# Fitting a nanobody to a DUF3291 protein

A tryptophan on a helix near the end of the chain is the landmark of this binding site, which also takes in leucine-bearing strands, loops and an earlier helical stretch. The target is a bacterial DUF3291 domain-containing protein, and the binder is a 121-residue nanobody. All structures and binding effects described here are computed, and none is measured.

Target sequence: MYVSVTGLKPKGFMGWIRFWVLTIPASRHAQNAEGVLLCAFTSRHHVQHTLTVWQSKDHMLAYRSSPNHVRAMQHFSKIGSGKVYGYETNAMPDWDEALAAWDQHGQEH

Starting nanobody: DVQLVESGGGLVQAGGSLRLSCAASGFTDDILLMYWGRQAPGKGREWVSGIRMPGDRPAYASSVKGRFTISRDNAKNTLYLQMNNLKPEDTALYYCARIDRGPFGSFVQYWGQGTQVTVSS

Co-folded model of the target and the binder:
Amino acid sequence: MYVSVTGLKPKGFMGWIRFWVLTIPASRHAQNAEGVLLCAFTSRHHVQHTLTVWQSKDHMLAYRSSPNHVRAMQHFSKIGSGKVYGYETNAMPDWDEALAAWDQHGQEH
Amino acid sequence: DVQLVESGGGLVQAGGSLRLSCAASGFTDDILLMYWGRQAPGKGREWVSGIRMPGDRPAYASSVKGRFTISRDNAKNTLYLQMNNLKPEDTALYYCARIDRGPFGSFVQYWGQGTQVTVSS
């Protein structure tokens, strides 16, 4: 399994509104992607986190390179700062595990 | 108060079959995923097979694909794992797990106690 964890801190109230406008369709696209097992999100300390779990890294990379995802990421980068982290695992993560990994190892975008 | 109770484990010879059941209590429409994991002695947990809800998209680890079949019975709130062509390396404690939708897209995970499967050569 491959886990992808993101975090984005939207800039201001308008950034928060635009985050949700972009996130709802992106979430629906991810939930229908080939090989996805779980798509979830949470808010912690004003950071908006997305967790996706995939059958393989190749499934996640195919999703990430899709035109719809690339366009969505361009819009997200305009509304706030964020970090991304992905890792291989044999066990289904929980939020505490995934966010600890993201916090320690996440790469800025 | 979600409870997950596994059954159907036992001792079987290599090449044999077993069917595991996982009875869920406190079932709601908030379930995102139900899955089977296993833990062999002295090893970490390993994801085996899962099924997304409400859809019927089964997923399998490469080590069991083609031999194991996951299914569910929504009327009985029960998850099944049909294990065919069992090998000694399939020996493990098999546990059922459930992921529910939480607030604002979060999730909560629940675990069963597990049922032992032992495959002799």
């Amino acid at each position: 399994m491959y886990v992808s964890v993101t975090g984005l801190k939207p800039k201001g109230f308008m950034g928060w509104i635009r985050f949700w406008v972009l996130t709802i369709p992106a979430s629906r696209h991810a939930q229908n992607a080939e090989g996805v097992l779980l798509c979830a999100f949470t808010s912690r300390h004003h950071v908006q986190h997305t967790l996706t779990v995939w059958q393989s890294k190749d499934h996640m990379l195919a999703y990430r390179s899709s035109p719809n995802h690339v366009r969505a990421m361009q819009h997200f980068s305009k509304i706030g700062s964020g970090k991304v982290y992905g890792y291989e695992t044999n066990a289904m993560p929980d939020w505490d595990e995934a966010l600890a990994a993201w916090d320690q190892h996440g790469q800025e975008h | 108060d979600v409870q997950l109770v596994e059954s159907g484990g036992g001792l079987v010879q290599a090449g044999g079959s077993l069917r595991l059941s996982c009875a869920a209590s406190g079932f709601t429409d908030d379930i995102l995923l139900m899955y089977w994991g296993r833990q062999a002695p002295g090893k970490g947990r390993e994801w085996v097979s899962g099924i997304r809800m409400p859809g019927d998209r089964p997923a399998y680890a490469s080590s069991v694909k083609g031999r194991f079949t996951i299914s569910r019975d929504n009327a009985k709130n029960t998850l099944y794992l049909q294990m065919n062509n069992l090998k000694p390396e399939d020996t493990a404690l098999y546990y059922c797990a459930r992921i529910d939708r939480g607030p604002f897209g979060s999730f909560v995970q629940y675990w069963g106690q597990g049922t032992q499967v032992t495959v002799s050569s």

Residues are numbered sequentially along each chain, without an antibody numbering scheme. Each trial makes one change to the template, meaning the best design so far, and is judged against it.

## CDR2 and CDR1, facing target Leu37 and Met92

The R52V variant is set against the starting design, and its predicted binding is superior. In CDR2, Arg52 hydrogen-bonds to the backbone of target Gln31 and rests against Val36 and Leu37. Valine keeps only the Leu37 contact, but binder Arg57 now takes up the Gln31 bond, and binder Ser106 gains one to target Trp95. The smaller side chain may let its neighbours settle more favourably. Val52 enters the template.

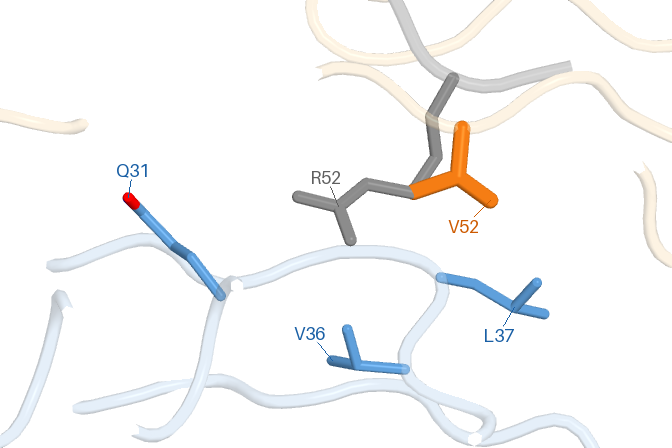
R52V beside target Gln31, Val36 and Leu37, with the old side chain in gray, the new one in orange and target residues in blue. Each close-up shows one of several predicted models, with close polar atoms joined by dashes; a bond that most other predictions lack is treated as absent in the text.

On the next prediction, Y35H would make binding essentially no different. Tyr35 in CDR1 lies against target Met92, which histidine only grazes. A smaller aromatic ring seems adequate here, but the template keeps tyrosine.

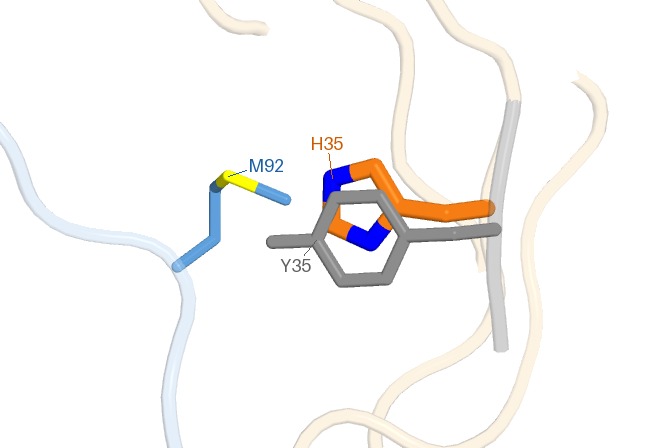
Y35H next to target Met92.

## CDR3 and CDR2, around target Phe41 and Gln31

Introducing S106G is expected to leave binding intact. This CDR3 position loses its hydrogen bond to target Trp95 while keeping a backbone bond to target Phe41, which suggests that the serine hydroxyl contributes little. Ser106 stays in the template.

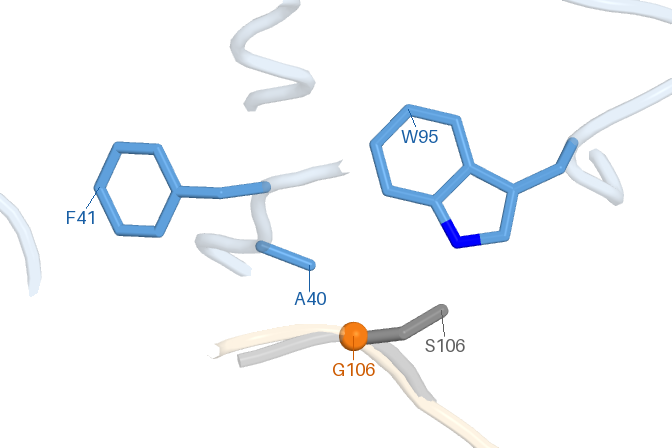
S106G with target Ala40, Phe41 and Trp95.

Introduced into CDR2, R57L gives a predicted affinity that is badly compromised. Arg57 donates a hydrogen bond to the backbone of target Gln31, something a leucine side chain cannot do. The variant has no reliable modelled position on the target, so blaming that bond is an inference.

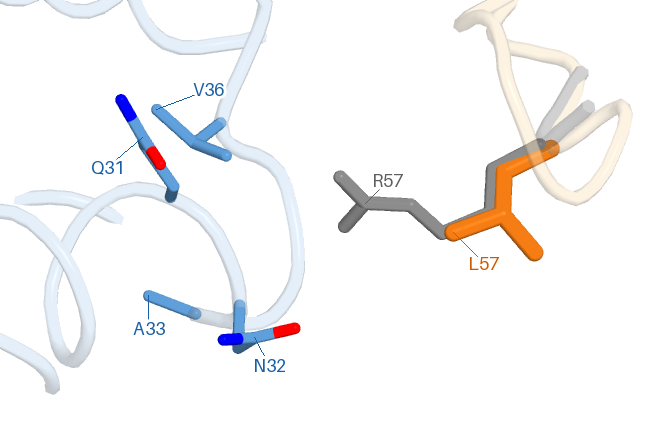
R57L laid onto the template's pose, near target Gln31, Asn32, Ala33 and Val36.

Once R101E is made, the binder is predicted to grip the target more loosely than the template does. Arg101 in CDR3 only brushes target Gln31, and glutamate finds no lasting partner. The charge reversal may matter, but such sparse contacts do not explain the loss.

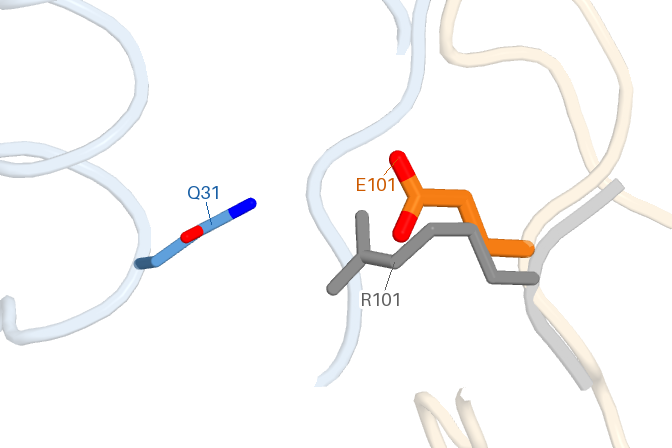
R101E near target Gln31.

Should R57M be adopted, the target is expected to be held far more weakly. Methionine is long and flexible like arginine, yet it has neither the charge nor a donor for the backbone of target Gln31, and no convincing complex emerges. Reach alone appears insufficient, and the template retains Arg57.

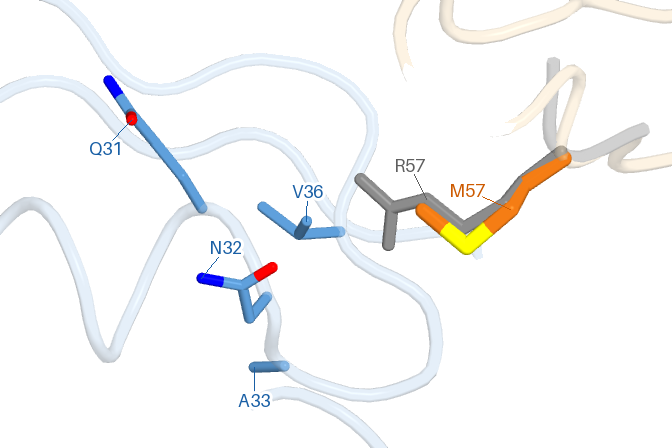
R57M laid onto the template's pose, with target Gln31, Asn32, Ala33 and Val36.

Set against the template, the G105S variant is indistinguishable in computed binding. Gly105 in CDR3 pairs its backbone with that of target Phe41, and serine does the same. A main-chain bond needs no particular side chain, and the added hydroxyl finds no partner on the target. The change is not carried forward.

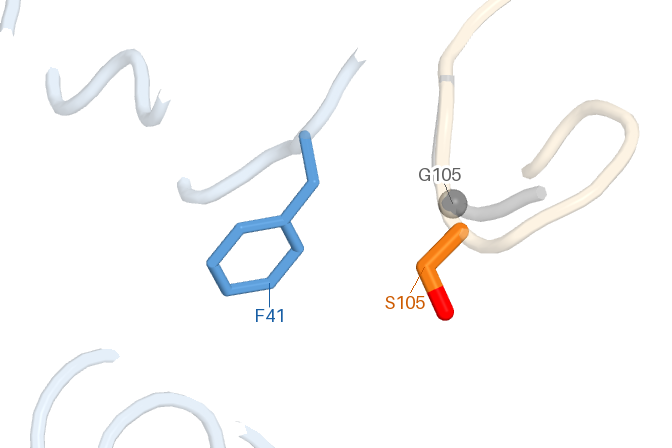
G105S beside target Phe41.

## Side chains against target Met92 and Leu37

According to the prediction, Y35I would make binding much weaker. The template sets Tyr35 against target Met92, whereas the isoleucine variant cannot be placed with any certainty. Since histidine is tolerated, this position may want a flat ring and have trouble with a side chain that branches close to the backbone.

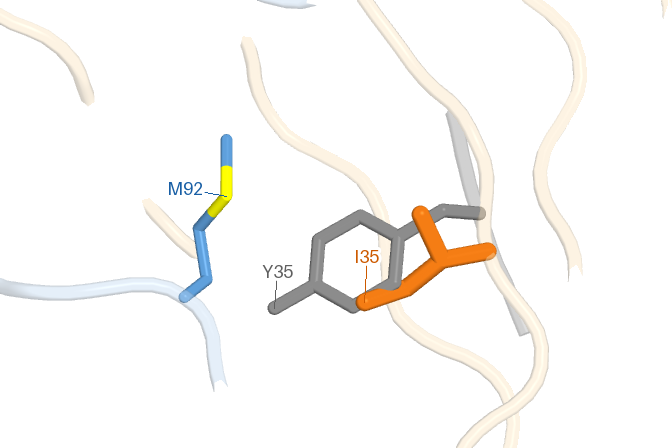
Y35I next to target Met92.

Introducing V52W is predicted to lower binding sharply. Val52 sits against target Leu37, and with tryptophan no dependable binding mode is found. Crowding is a plausible cause: compact valine ranks highest, long but flexible arginine lower, and the rigid double ring lowest. The template keeps both Tyr35 and Val52.

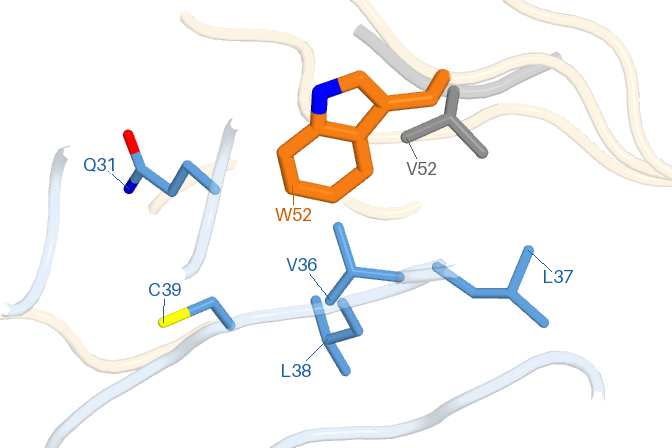
V52W with target Gln31 and the stretch from Val36 to Cys39.

## CDR3 at target Trp95

Placed in CDR3, F107Y gives a modelled affinity that is conserved. Phe107 nestles among target Leu38, Ala40, Leu51, Asp94 and Trp95. Tyrosine keeps these contacts apart from Asp94, while binder Ser106 loses its bond to Trp95. This largely hydrophobic patch seems to accept either ring, and phenylalanine stays.

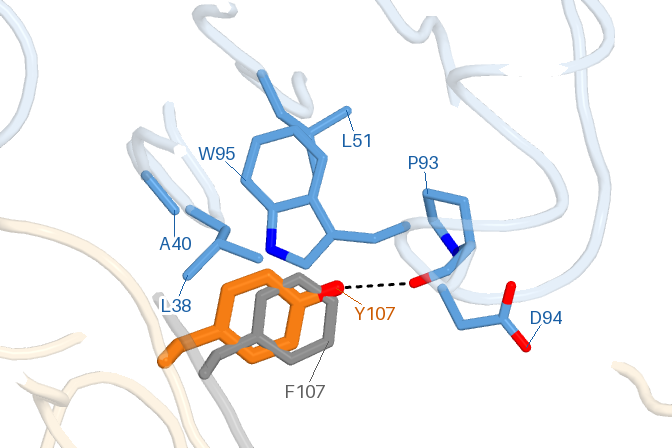
F107Y among target Leu38, Ala40, Leu51, Asp94 and Trp95.

With S106N made, the binder is expected to grip the target more tightly than the template does. Serine bonds to both target Trp95 and the backbone of target Phe41, while asparagine retains only the Trp95 bond. Its longer amide side chain might offer better geometry, though the contacts alone do not account for the gain. Asn106 joins Val52 in the template.

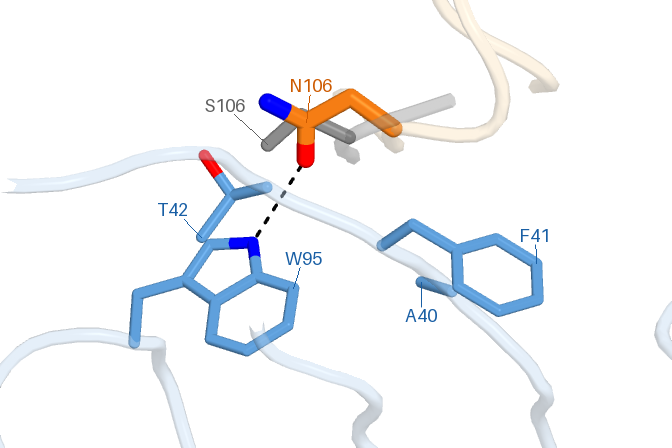
S106N with target Ala40, Phe41, Thr42 and Trp95.

Should F107L be adopted, the target is predicted to be held more weakly. Leucine still meets target Ala40 and Trp95 but no longer reaches Leu38 or Leu51. Hydrogen bonds disappear elsewhere too, from binder Arg57 to target Ala33, binder Gly105 to target Phe41, and binder Asn106 to target Trp95. An aromatic ring probably both fills the patch and steadies the surrounding interface. The template keeps Phe107.

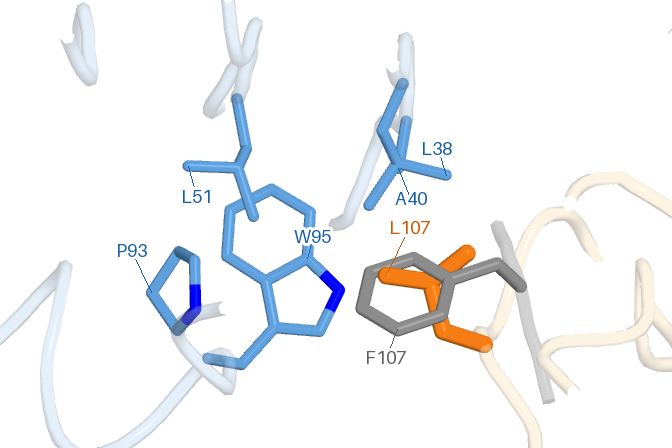
F107L among target Leu38, Ala40, Leu51 and Trp95.

## CDR2 and CDR3, along target Trp20 to Ala33

The R57A variant is compared with the template, and its predicted binding is far inferior. Here Arg57 bonds to the backbones of target Gln31 and Ala33. Alanine's methyl group cannot supply those bonds, and the variant's placement becomes uncertain. Because a small residue fares as poorly as leucine and methionine, the likely problem is the missing arginine head group.

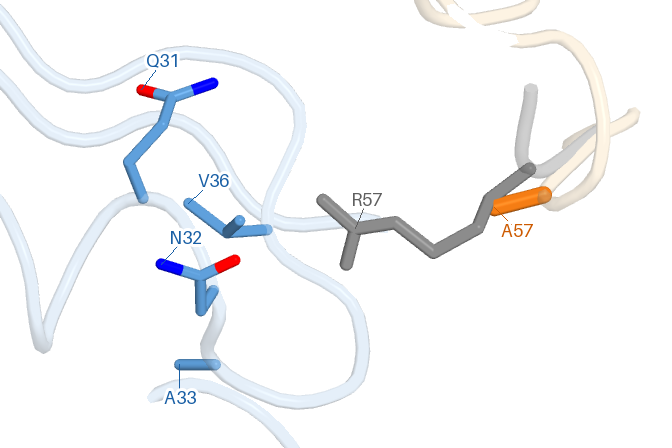
R57A laid onto the template's pose, near target Gln31, Asn32, Ala33 and Val36.

On this prediction, G105L would make binding much stronger. Leucine preserves glycine's backbone bond to target Phe41 and adds side-chain contacts with target Trp20, Ile24 and Phe41. Binder Arg101 also gains a hydrogen bond to the backbone of target Cys39, while binder Leu32 loses touch with target Leu38. The benefit most likely comes from burying a nonpolar surface that neither glycine nor serine can cover. Leu105 goes into the template.

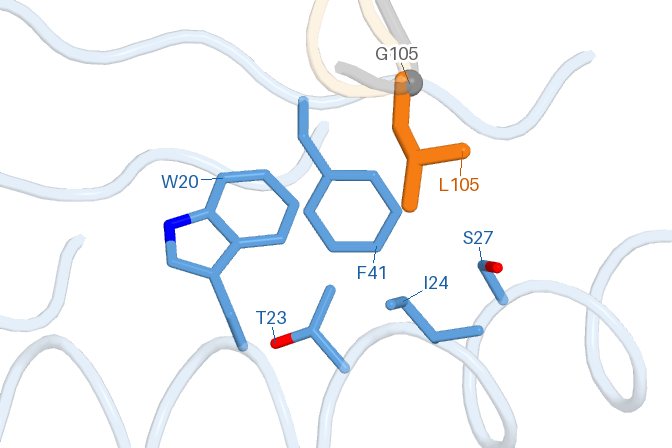
G105L with target Trp20, Thr23, Ile24, Ser27 and Phe41.

Introducing D56N is predicted to leave binding about where it is. Neither aspartate nor asparagine at this CDR2 position makes lasting contact with the target, which may be why removing the charge matters so little. Asp56 is retained.

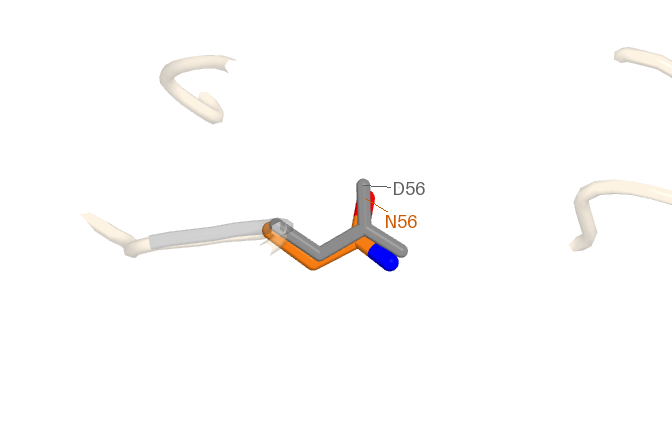
D56N, with no target residue close enough to be drawn.

Brought into the binder, R57S gives a computed affinity that is severely reduced. In this template, Arg57 bonds to the backbone of target Gln31 and leans on Asn32, whereas the serine variant yields no trustworthy arrangement. Serine can donate a hydrogen bond, but it is uncharged and probably too short to span the gap. Arginine stays.

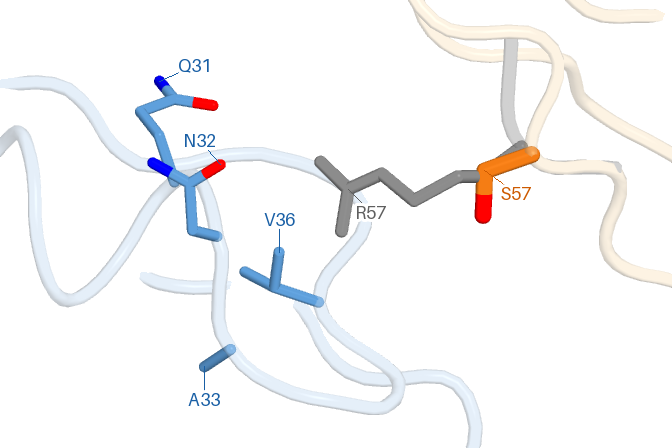
R57S laid onto the template's pose, beside target Gln31, Asn32, Ala33 and Val36.

Once L105Q is made, the modelled binder grips the target more loosely than the template does. Glutamine keeps both the backbone bond and the side-chain contact with target Phe41, but trades target Trp20 and Ile24 for a hydrogen bond to Ser27. Binder Leu32 also comes to rest on target Gln31. These additions apparently do not repay the lost hydrophobic contact, and Leu105 remains.

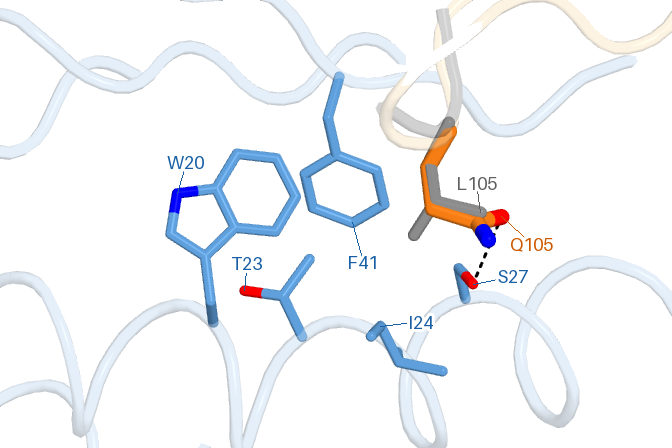
L105Q with target Trp20, Thr23, Ile24, Ser27 and Phe41.

Should M53H be adopted, the target is expected to be held about equally tightly. Met53 in CDR2 only skims target Gln31, while histidine hydrogen-bonds to it through its own backbone. A new bond may do little more than replace one to water, which could explain the even result. The template keeps Met53.

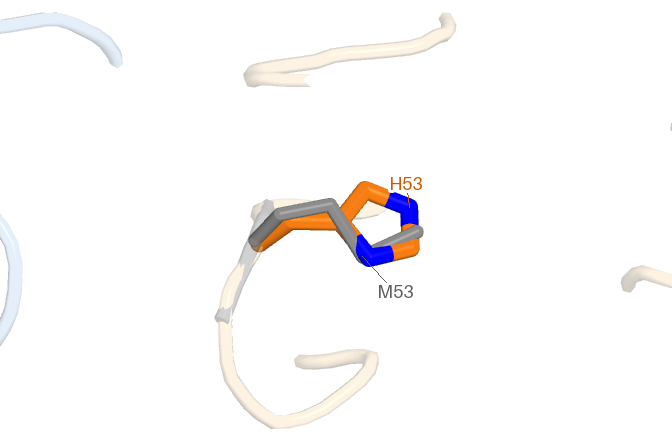
M53H in the binder's CDR2, with no target residue drawn.

## The whole interface

The best design of the series carries R52V, G105L and S106N, and its predicted binding is far better than that of the starting nanobody.

Final sequence: DVQLVESGGGLVQAGGSLRLSCAASGFTDDILLMYWGRQAPGKGREWVSGIVMPGDRPAYASSVKGRFTISRDNAKNTLYLQMNNLKPEDTALYYCARIDRGPFLNFVQYWGQGTQVTVSS

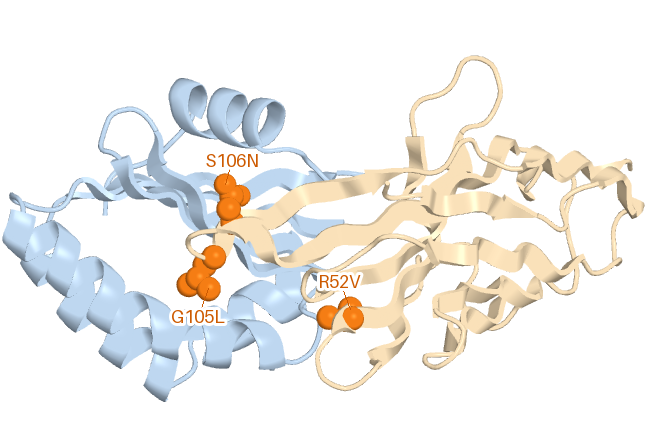
The final complex, with the target in pale blue, the binder in pale orange and the side chains that differ from the start as orange spheres.

The predictions favor a CDR3 that covers the target's hydrophobic patches. Binder position 105 does best with leucine, which meets target Trp20, Ile24 and Phe41 while keeping the backbone bond to Phe41. Position 107 wants an aromatic ring, phenylalanine or tyrosine, against target Leu38, Ala40, Leu51 and Trp95. Between them, asparagine is preferred at 106, where the final model shows it bonding to target Thr42 and Trp95.

In CDR2, the predictions favor arginine at 57 to reach the backbone of target Gln31, and a compact valine at 52 against target Leu37. In CDR1, they favor a ring at 35 beside target Met92. Binder Trp47, Ala59 and Ile99 also touch the target in both the starting and final models, but no trial tests them.

The changes with the largest predicted costs are replacing Arg57 and putting tryptophan at 52 or isoleucine at 35. Glutamate at 101, glutamine in place of Leu105 and leucine at 107 are also best avoided. Binder positions 53 and 56 look more forgiving, on the evidence of one change each. Overall, the predictions favor keeping the arginine anchor and covering nonpolar surface with side chains that fit, and they do not reliably reward an extra hydrogen bond.